The binder covered a mixed surface of ribosome-binding factor A from Eubacteriales: a helix near the C-terminus, with a hydrophobic stripe bordered by charges, and an adjoining patch of strand and loops.

Target sequence: MANARVDKVNAELKRSIYEILSKKVKSPELTEMFSIVKVDADKELTYAKVYVSVFSADKEKADKTFEAIKHSENFVRQCLFKEMRIKSVPQIVFLKDDSMEYSQKIEKMLSSLEGGKNEKE

Starting design, a 66-residue helical minibinder: SPGERAAVERATRELAARYNMTPELVREAWRLIKEYLPDRDFQVRMTLFRYLSMELGRRRAAAAAQ

All structures and effects on binding were computed, not measured, and may be mistaken. Each trial was built on the current lead, the best design up to that point, and compared with it.

The first trial, p.Asp41Glu, left predicted binding essentially unchanged. The longer acid kept this binder loop's salt bridge to target Lys14, so the extra methylene seemed immaterial. Asp41 stayed.

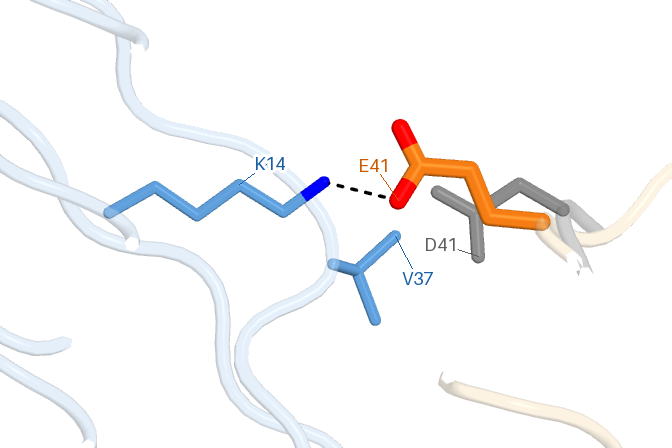
The p.Asp41Glu change near target Lys14 and Val37, with the old side chain gray, the new orange and target residues blue. Dashes in these pictures mark polar contacts in a single prediction; the text counts only contacts that most of the models share.

With p.Tyr36Asp + p.Leu52Gly, predicted binding was weaker. In the binder's second helix, Asp36 formed salt bridges to target Lys105 and Lys108 but gave up tyrosine's contact with Met109. In the third helix, Gly52 could not fill leucine's place against target Met109, Leu110 and Leu113. The new charge pairs apparently did not repay the lost hydrophobic packing.

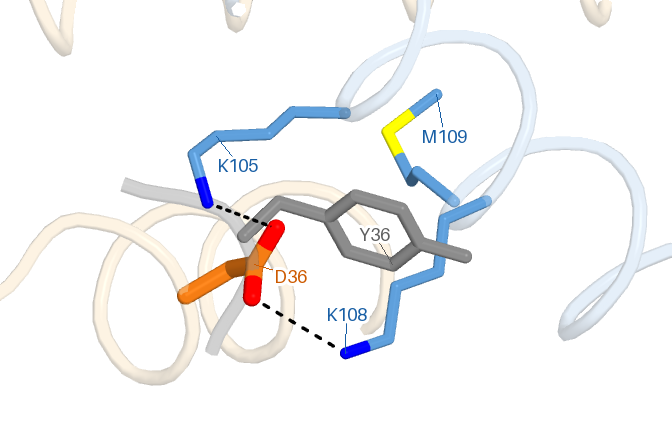
The p.Tyr36Asp change beside target Lys105, Lys108 and Met109.

Predicted binding became much weaker with p.Leu48Phe. This third-helix leucine lay against target Phe55 and Ile106, and the ring kept both while adding Tyr102. The contacts alone did not explain so large a loss, though a rigid ring may have fitted the space poorly.

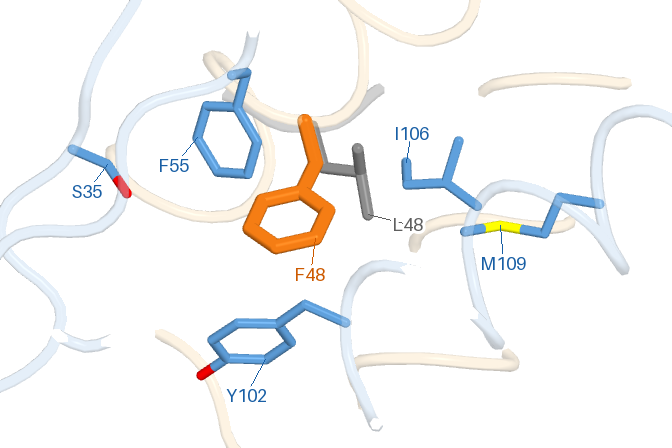
The p.Leu48Phe change among target Ser35, Phe55, Tyr102, Ile106 and Met109.

Next, p.Thr22Ser + p.Glu28Arg made predicted binding stronger and became the current lead. Binder loop residue 22 made no lasting target contact in either form, while second-helix residue 28 rested against target Leu113 before and after. The contacts offered no explanation, and neither change could be credited alone.

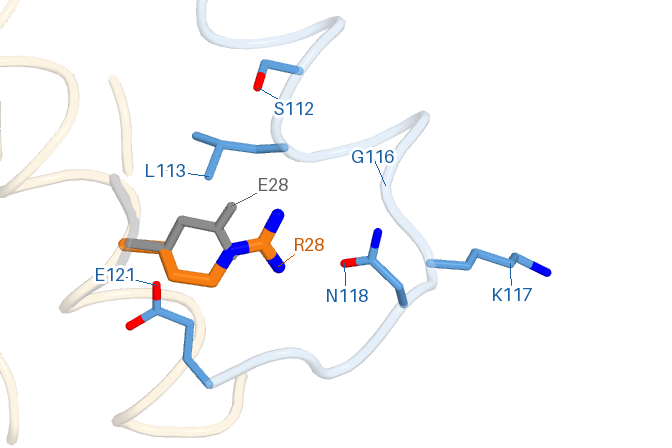
The p.Glu28Arg change near target Ser112, Leu113, Lys117 and Glu121.

After p.Ala63Arg, predicted binding was about the same, and the change was dropped. The alanine, late in the third helix, had no persistent target contact, and arginine merely brought a positive charge near the like-charged target Lys117.

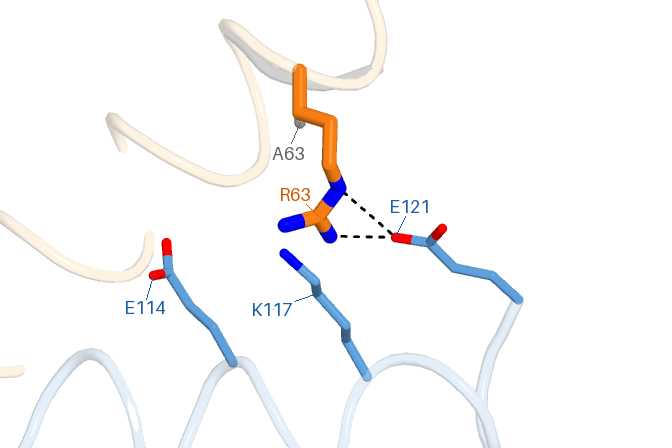
The p.Ala63Arg change near target Glu114, Lys117 and Glu121.

The p.Ala29Trp trial gave far weaker predicted binding. Both residues touched target Leu113 from the second helix, but with tryptophan, binder Leu52 lost Leu113, Leu56 lost Leu110 and Tyr36 lost Lys108. The bulky indole probably wedged its neighbors away from the target helix.

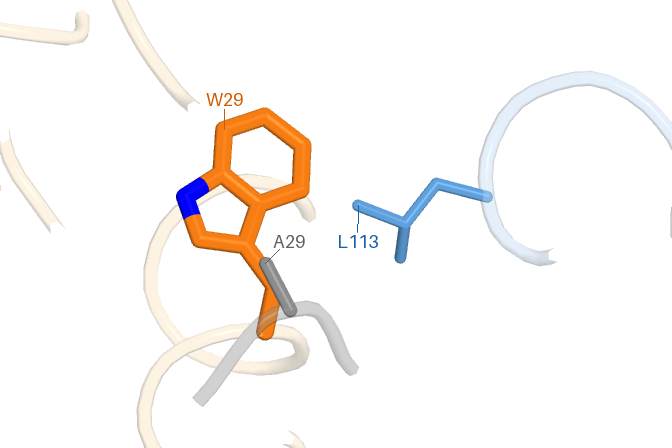
The p.Ala29Trp change beside target Leu113.

For p.Arg50Gly + p.Tyr51Ile, predicted binding was also much weaker. Arg50 had only grazed target Met33, whereas Tyr51 touched Met33, Phe55, Ser56 and Ile106 and hydrogen-bonded to the Ala57 backbone. Of these, isoleucine kept just Met33 and Phe55. Losing tyrosine's reach and hydroxyl was a plausible cause, but glycine could also have destabilized the third helix.

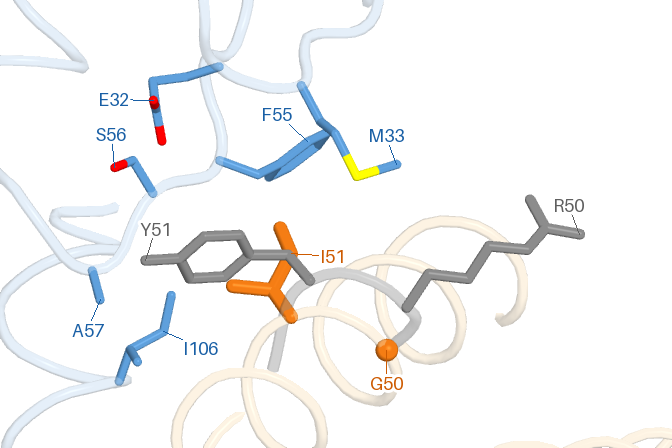
The p.Arg50Gly + p.Tyr51Ile changes near target Met33, Phe55, Ser56, Ala57 and Ile106.

Introducing p.Glu24Arg + p.Leu37Glu led to weaker predicted binding. Second-helix residue 24 went from brushing target Glu121 to no lasting contact. In the binder loop, Glu37 kept leucine's contact with target Tyr102 and added a salt bridge to Lys105, but binder Tyr36 lost Lys108 and Leu56 lost Leu110. A carboxylate may have been poorly suited beside the aromatic ring.

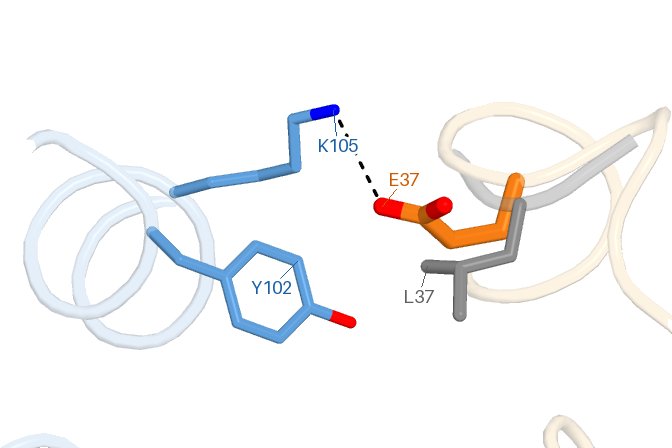
The p.Leu37Glu change beside target Tyr102 and Lys105.

With p.Glu55Arg, predicted binding grew stronger, and this design became the current lead. Both third-helix side chains lay against target Leu110, but arginine also formed a salt bridge with Glu107. Offering that acid a complementary charge probably accounted for the gain. Elsewhere, binder Ile33 reached target Met109 and Gln43 reached Tyr18, while Arg40 lost its bridge to Asp97.

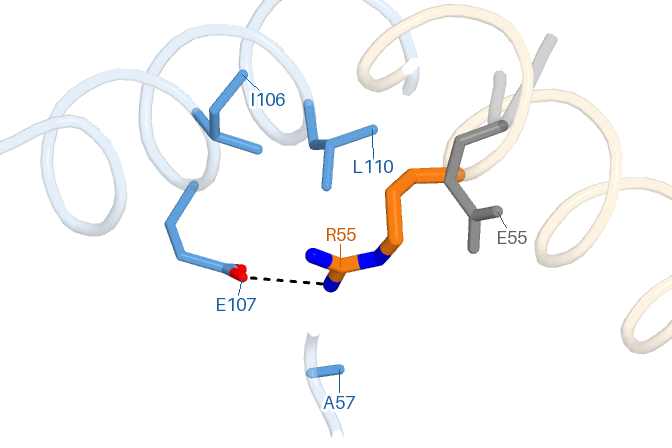
The p.Glu55Arg change near target Ala57, Ile106, Glu107 and Leu110.

The p.Thr47Ser change produced weaker predicted binding. Threonine, in the third helix, had leaned on target Phe55; serine instead touched Ser35 and hydrogen-bonded to the Phe34 backbone. The missing methyl group seemed to be worth more than the new polar contact.

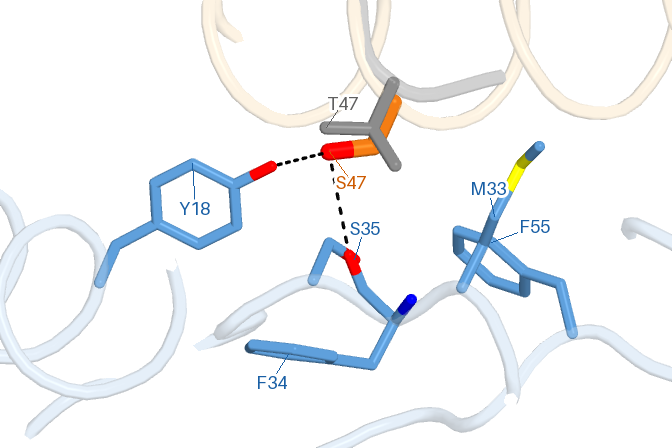
The p.Thr47Ser change near target Phe34, Ser35 and Phe55.

Predicted binding was far weaker for p.Arg28Gln + p.Leu52Met. Gln28 only skimmed target Leu113, where arginine had rested. Leu52 had by now been nestled among target Ile106, Met109, Leu110 and Leu113, and methionine retained only Met109. An unbranched chain perhaps filled that hollow badly, although this trial could not separate the changes.

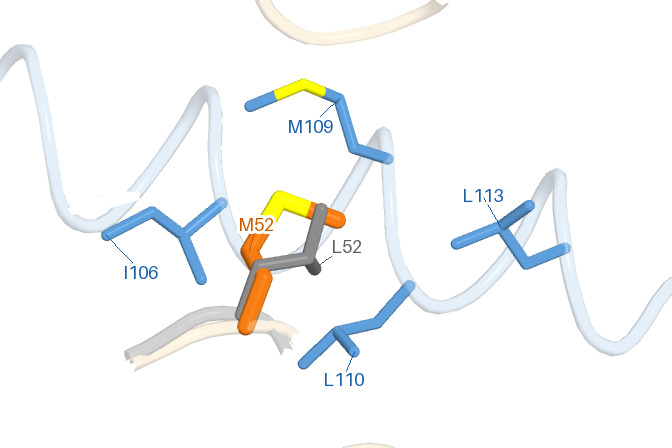
The p.Leu52Met change among target Ile106, Met109, Leu110 and Leu113.

Then p.Met21Phe + p.Leu37Phe yielded stronger predicted binding and took over as the current lead. Loop residue 21 made no lasting target contact either way. Leu37 had been only glancing off target Lys105 in the preceding lead, whereas Phe37 settled against Met100, Tyr102, Lys105 and Met109. Filling that largely nonpolar site was the likelier explanation, though Phe21 might have helped through the binder's fold.

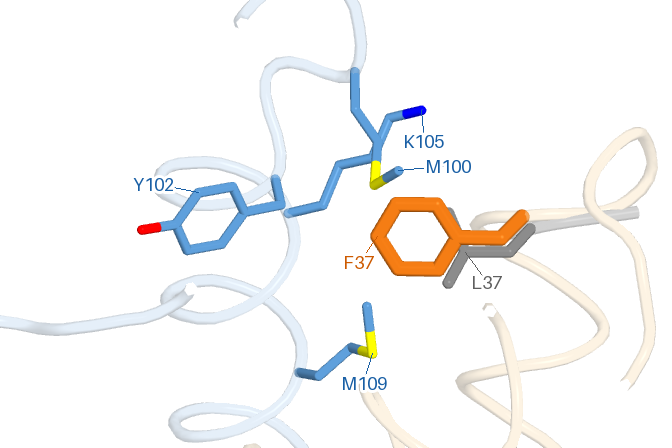
The p.Leu37Phe change among target Met100, Tyr102, Lys105 and Met109.

Predicted binding held about level with p.Thr47Ile, which was not kept. Isoleucine preserved the contact with target Phe55 and added Tyr18 and Ser35, while neighboring binder residues lost contacts with Tyr18, Ser35 and Met33. Taken with the serine result, this suggested that a branched side chain reaching Phe55 mattered more than a hydroxyl.

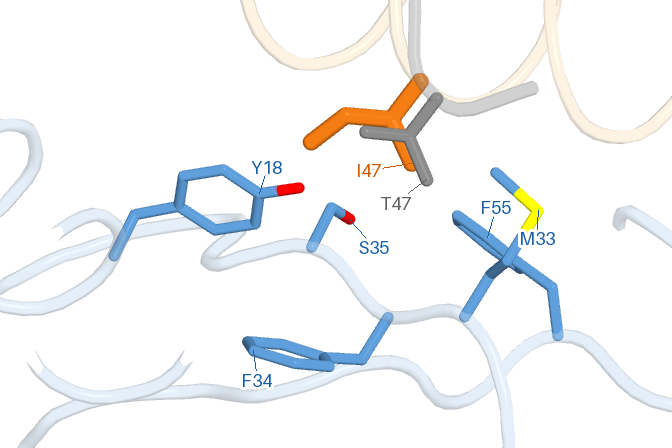
The p.Thr47Ile change near target Tyr18, Ser35 and Phe55.

On its own, p.Arg28Gln made little difference to predicted binding, and Arg28 stayed. Glutamine lost a hydrogen bond that arginine now made to the target Ser112 backbone but still lay against Leu113. Although the background differed, this pointed to Met52 as the main liability in the earlier pair.

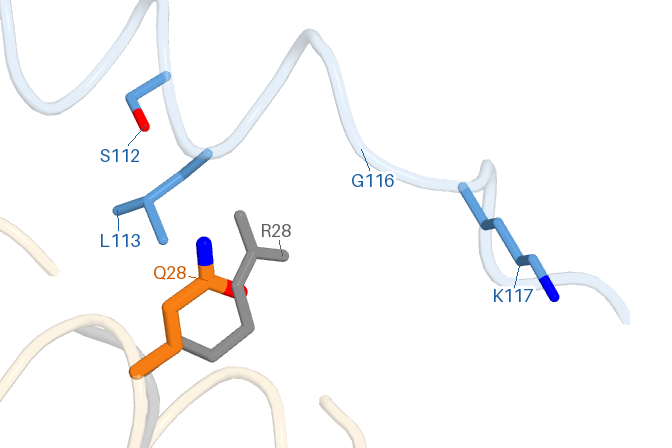
The p.Arg28Gln change near target Ser112 and Leu113.

The combination p.Phe37Pro + p.Arg59Gln left predicted binding much weaker. Proline abandoned the whole site that phenylalanine had filled, and adjacent binder Tyr36 lost its backbone hydrogen bond to target Lys105. In the third helix, Gln59 gave up arginine's salt bridges to target Glu107 and Glu114 and only brushed Leu110. Either change could have contributed.

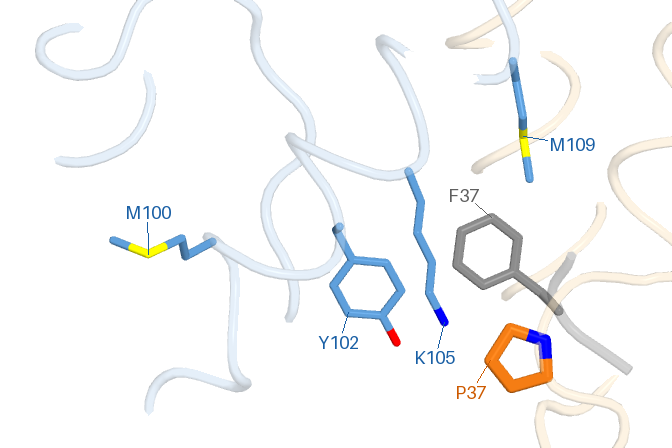
The p.Phe37Pro change near target Met100, Tyr102, Lys105 and Met109.

With p.Arg59Glu, predicted binding was roughly unchanged, and the current lead stood. The same salt bridges disappeared, and the new acid sat against the like-charged target Glu114. Those bridges therefore seemed dispensable, perhaps because they were exposed to solvent, which made Pro37 the likelier culprit in the preceding trial.

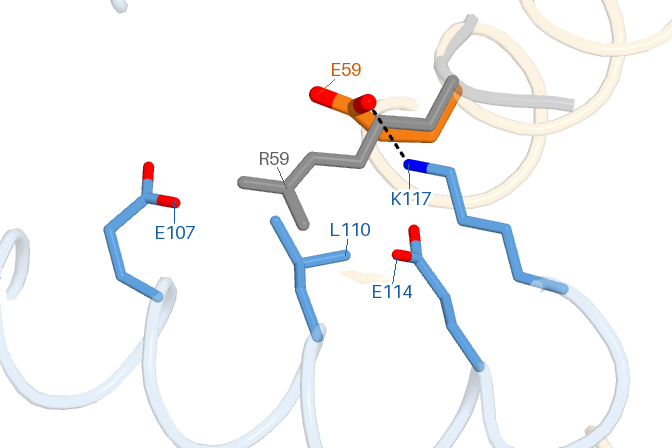
The p.Arg59Glu change near target Glu107, Leu110, Glu114 and Lys117.

Weaker predicted binding followed p.Arg40Glu + p.Leu52Ala. Binder loop residue 40 traded contact with target Met100 for contact and a hydrogen bond with Tyr102. Ala52 scarcely reached the hollow that leucine had occupied, and binder Leu25 and Ala29 lost target Leu113. An underfilled site would fit the earlier glycine result, though Glu40 may have shared the blame.

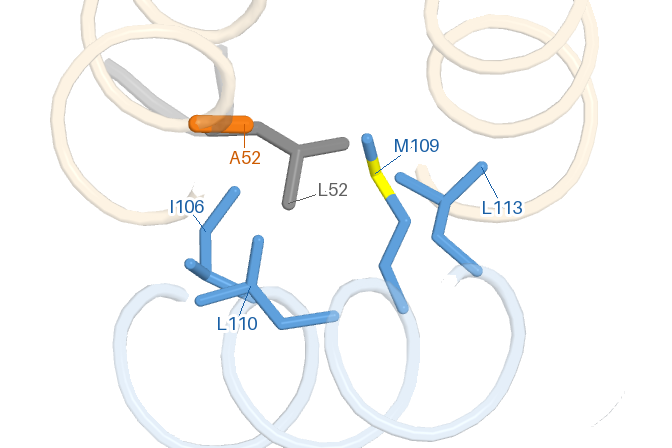
The p.Leu52Ala change among target Ile106, Met109, Leu110 and Leu113.

The best design overall carried p.Met21Phe + p.Thr22Ser + p.Glu28Arg + p.Leu37Phe + p.Glu55Arg. Its predicted binding was far stronger than that of the starting design, and its interface was modelled with confidence.

Final sequence: SPGERAAVERATRELAARYNFSPELVRRAWRLIKEYFPDRDFQVRMTLFRYLSMRLGRRRAAAAAQ

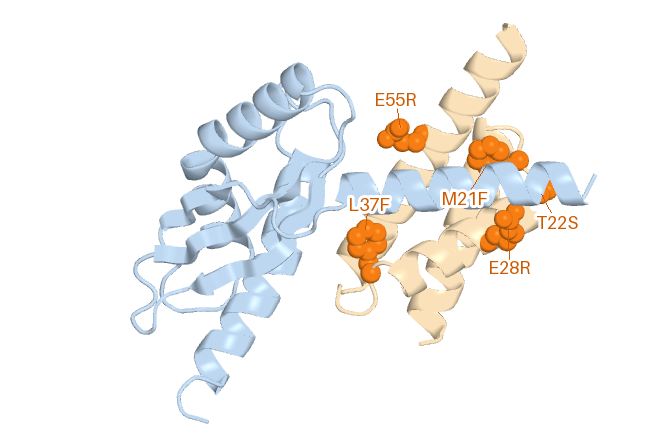
The final complex, with the target pale blue, the binder pale orange and side chains that differ from the start as orange spheres.

On this target, the predictions favored closely fitted hydrophobic cover for Ile106, Met109, Leu110 and Leu113, centered on binder Leu52 and flanked by Leu32, Tyr36 and Leu56. They also favored an aromatic ring at binder position 37, between target Met100, Tyr102, Lys105 and Met109, and tyrosine at 51, reaching the Ala57 backbone. The evidence for positions 36, 37, 51 and 52 came from paired changes and was less certain. Single changes supported a small residue at binder position 29, leucine at 48, threonine or isoleucine at 47 against target Phe55, and arginine at 55 facing target Glu107.

Binder positions 28, 41, 59 and 63 tolerated the polar alternatives tried singly. The predictions argued against large rings at 29 or 48, serine at 47, proline at 37, a shrunken or unbranched side chain at 52, and giving up hydrophobic packing to gain salt bridges.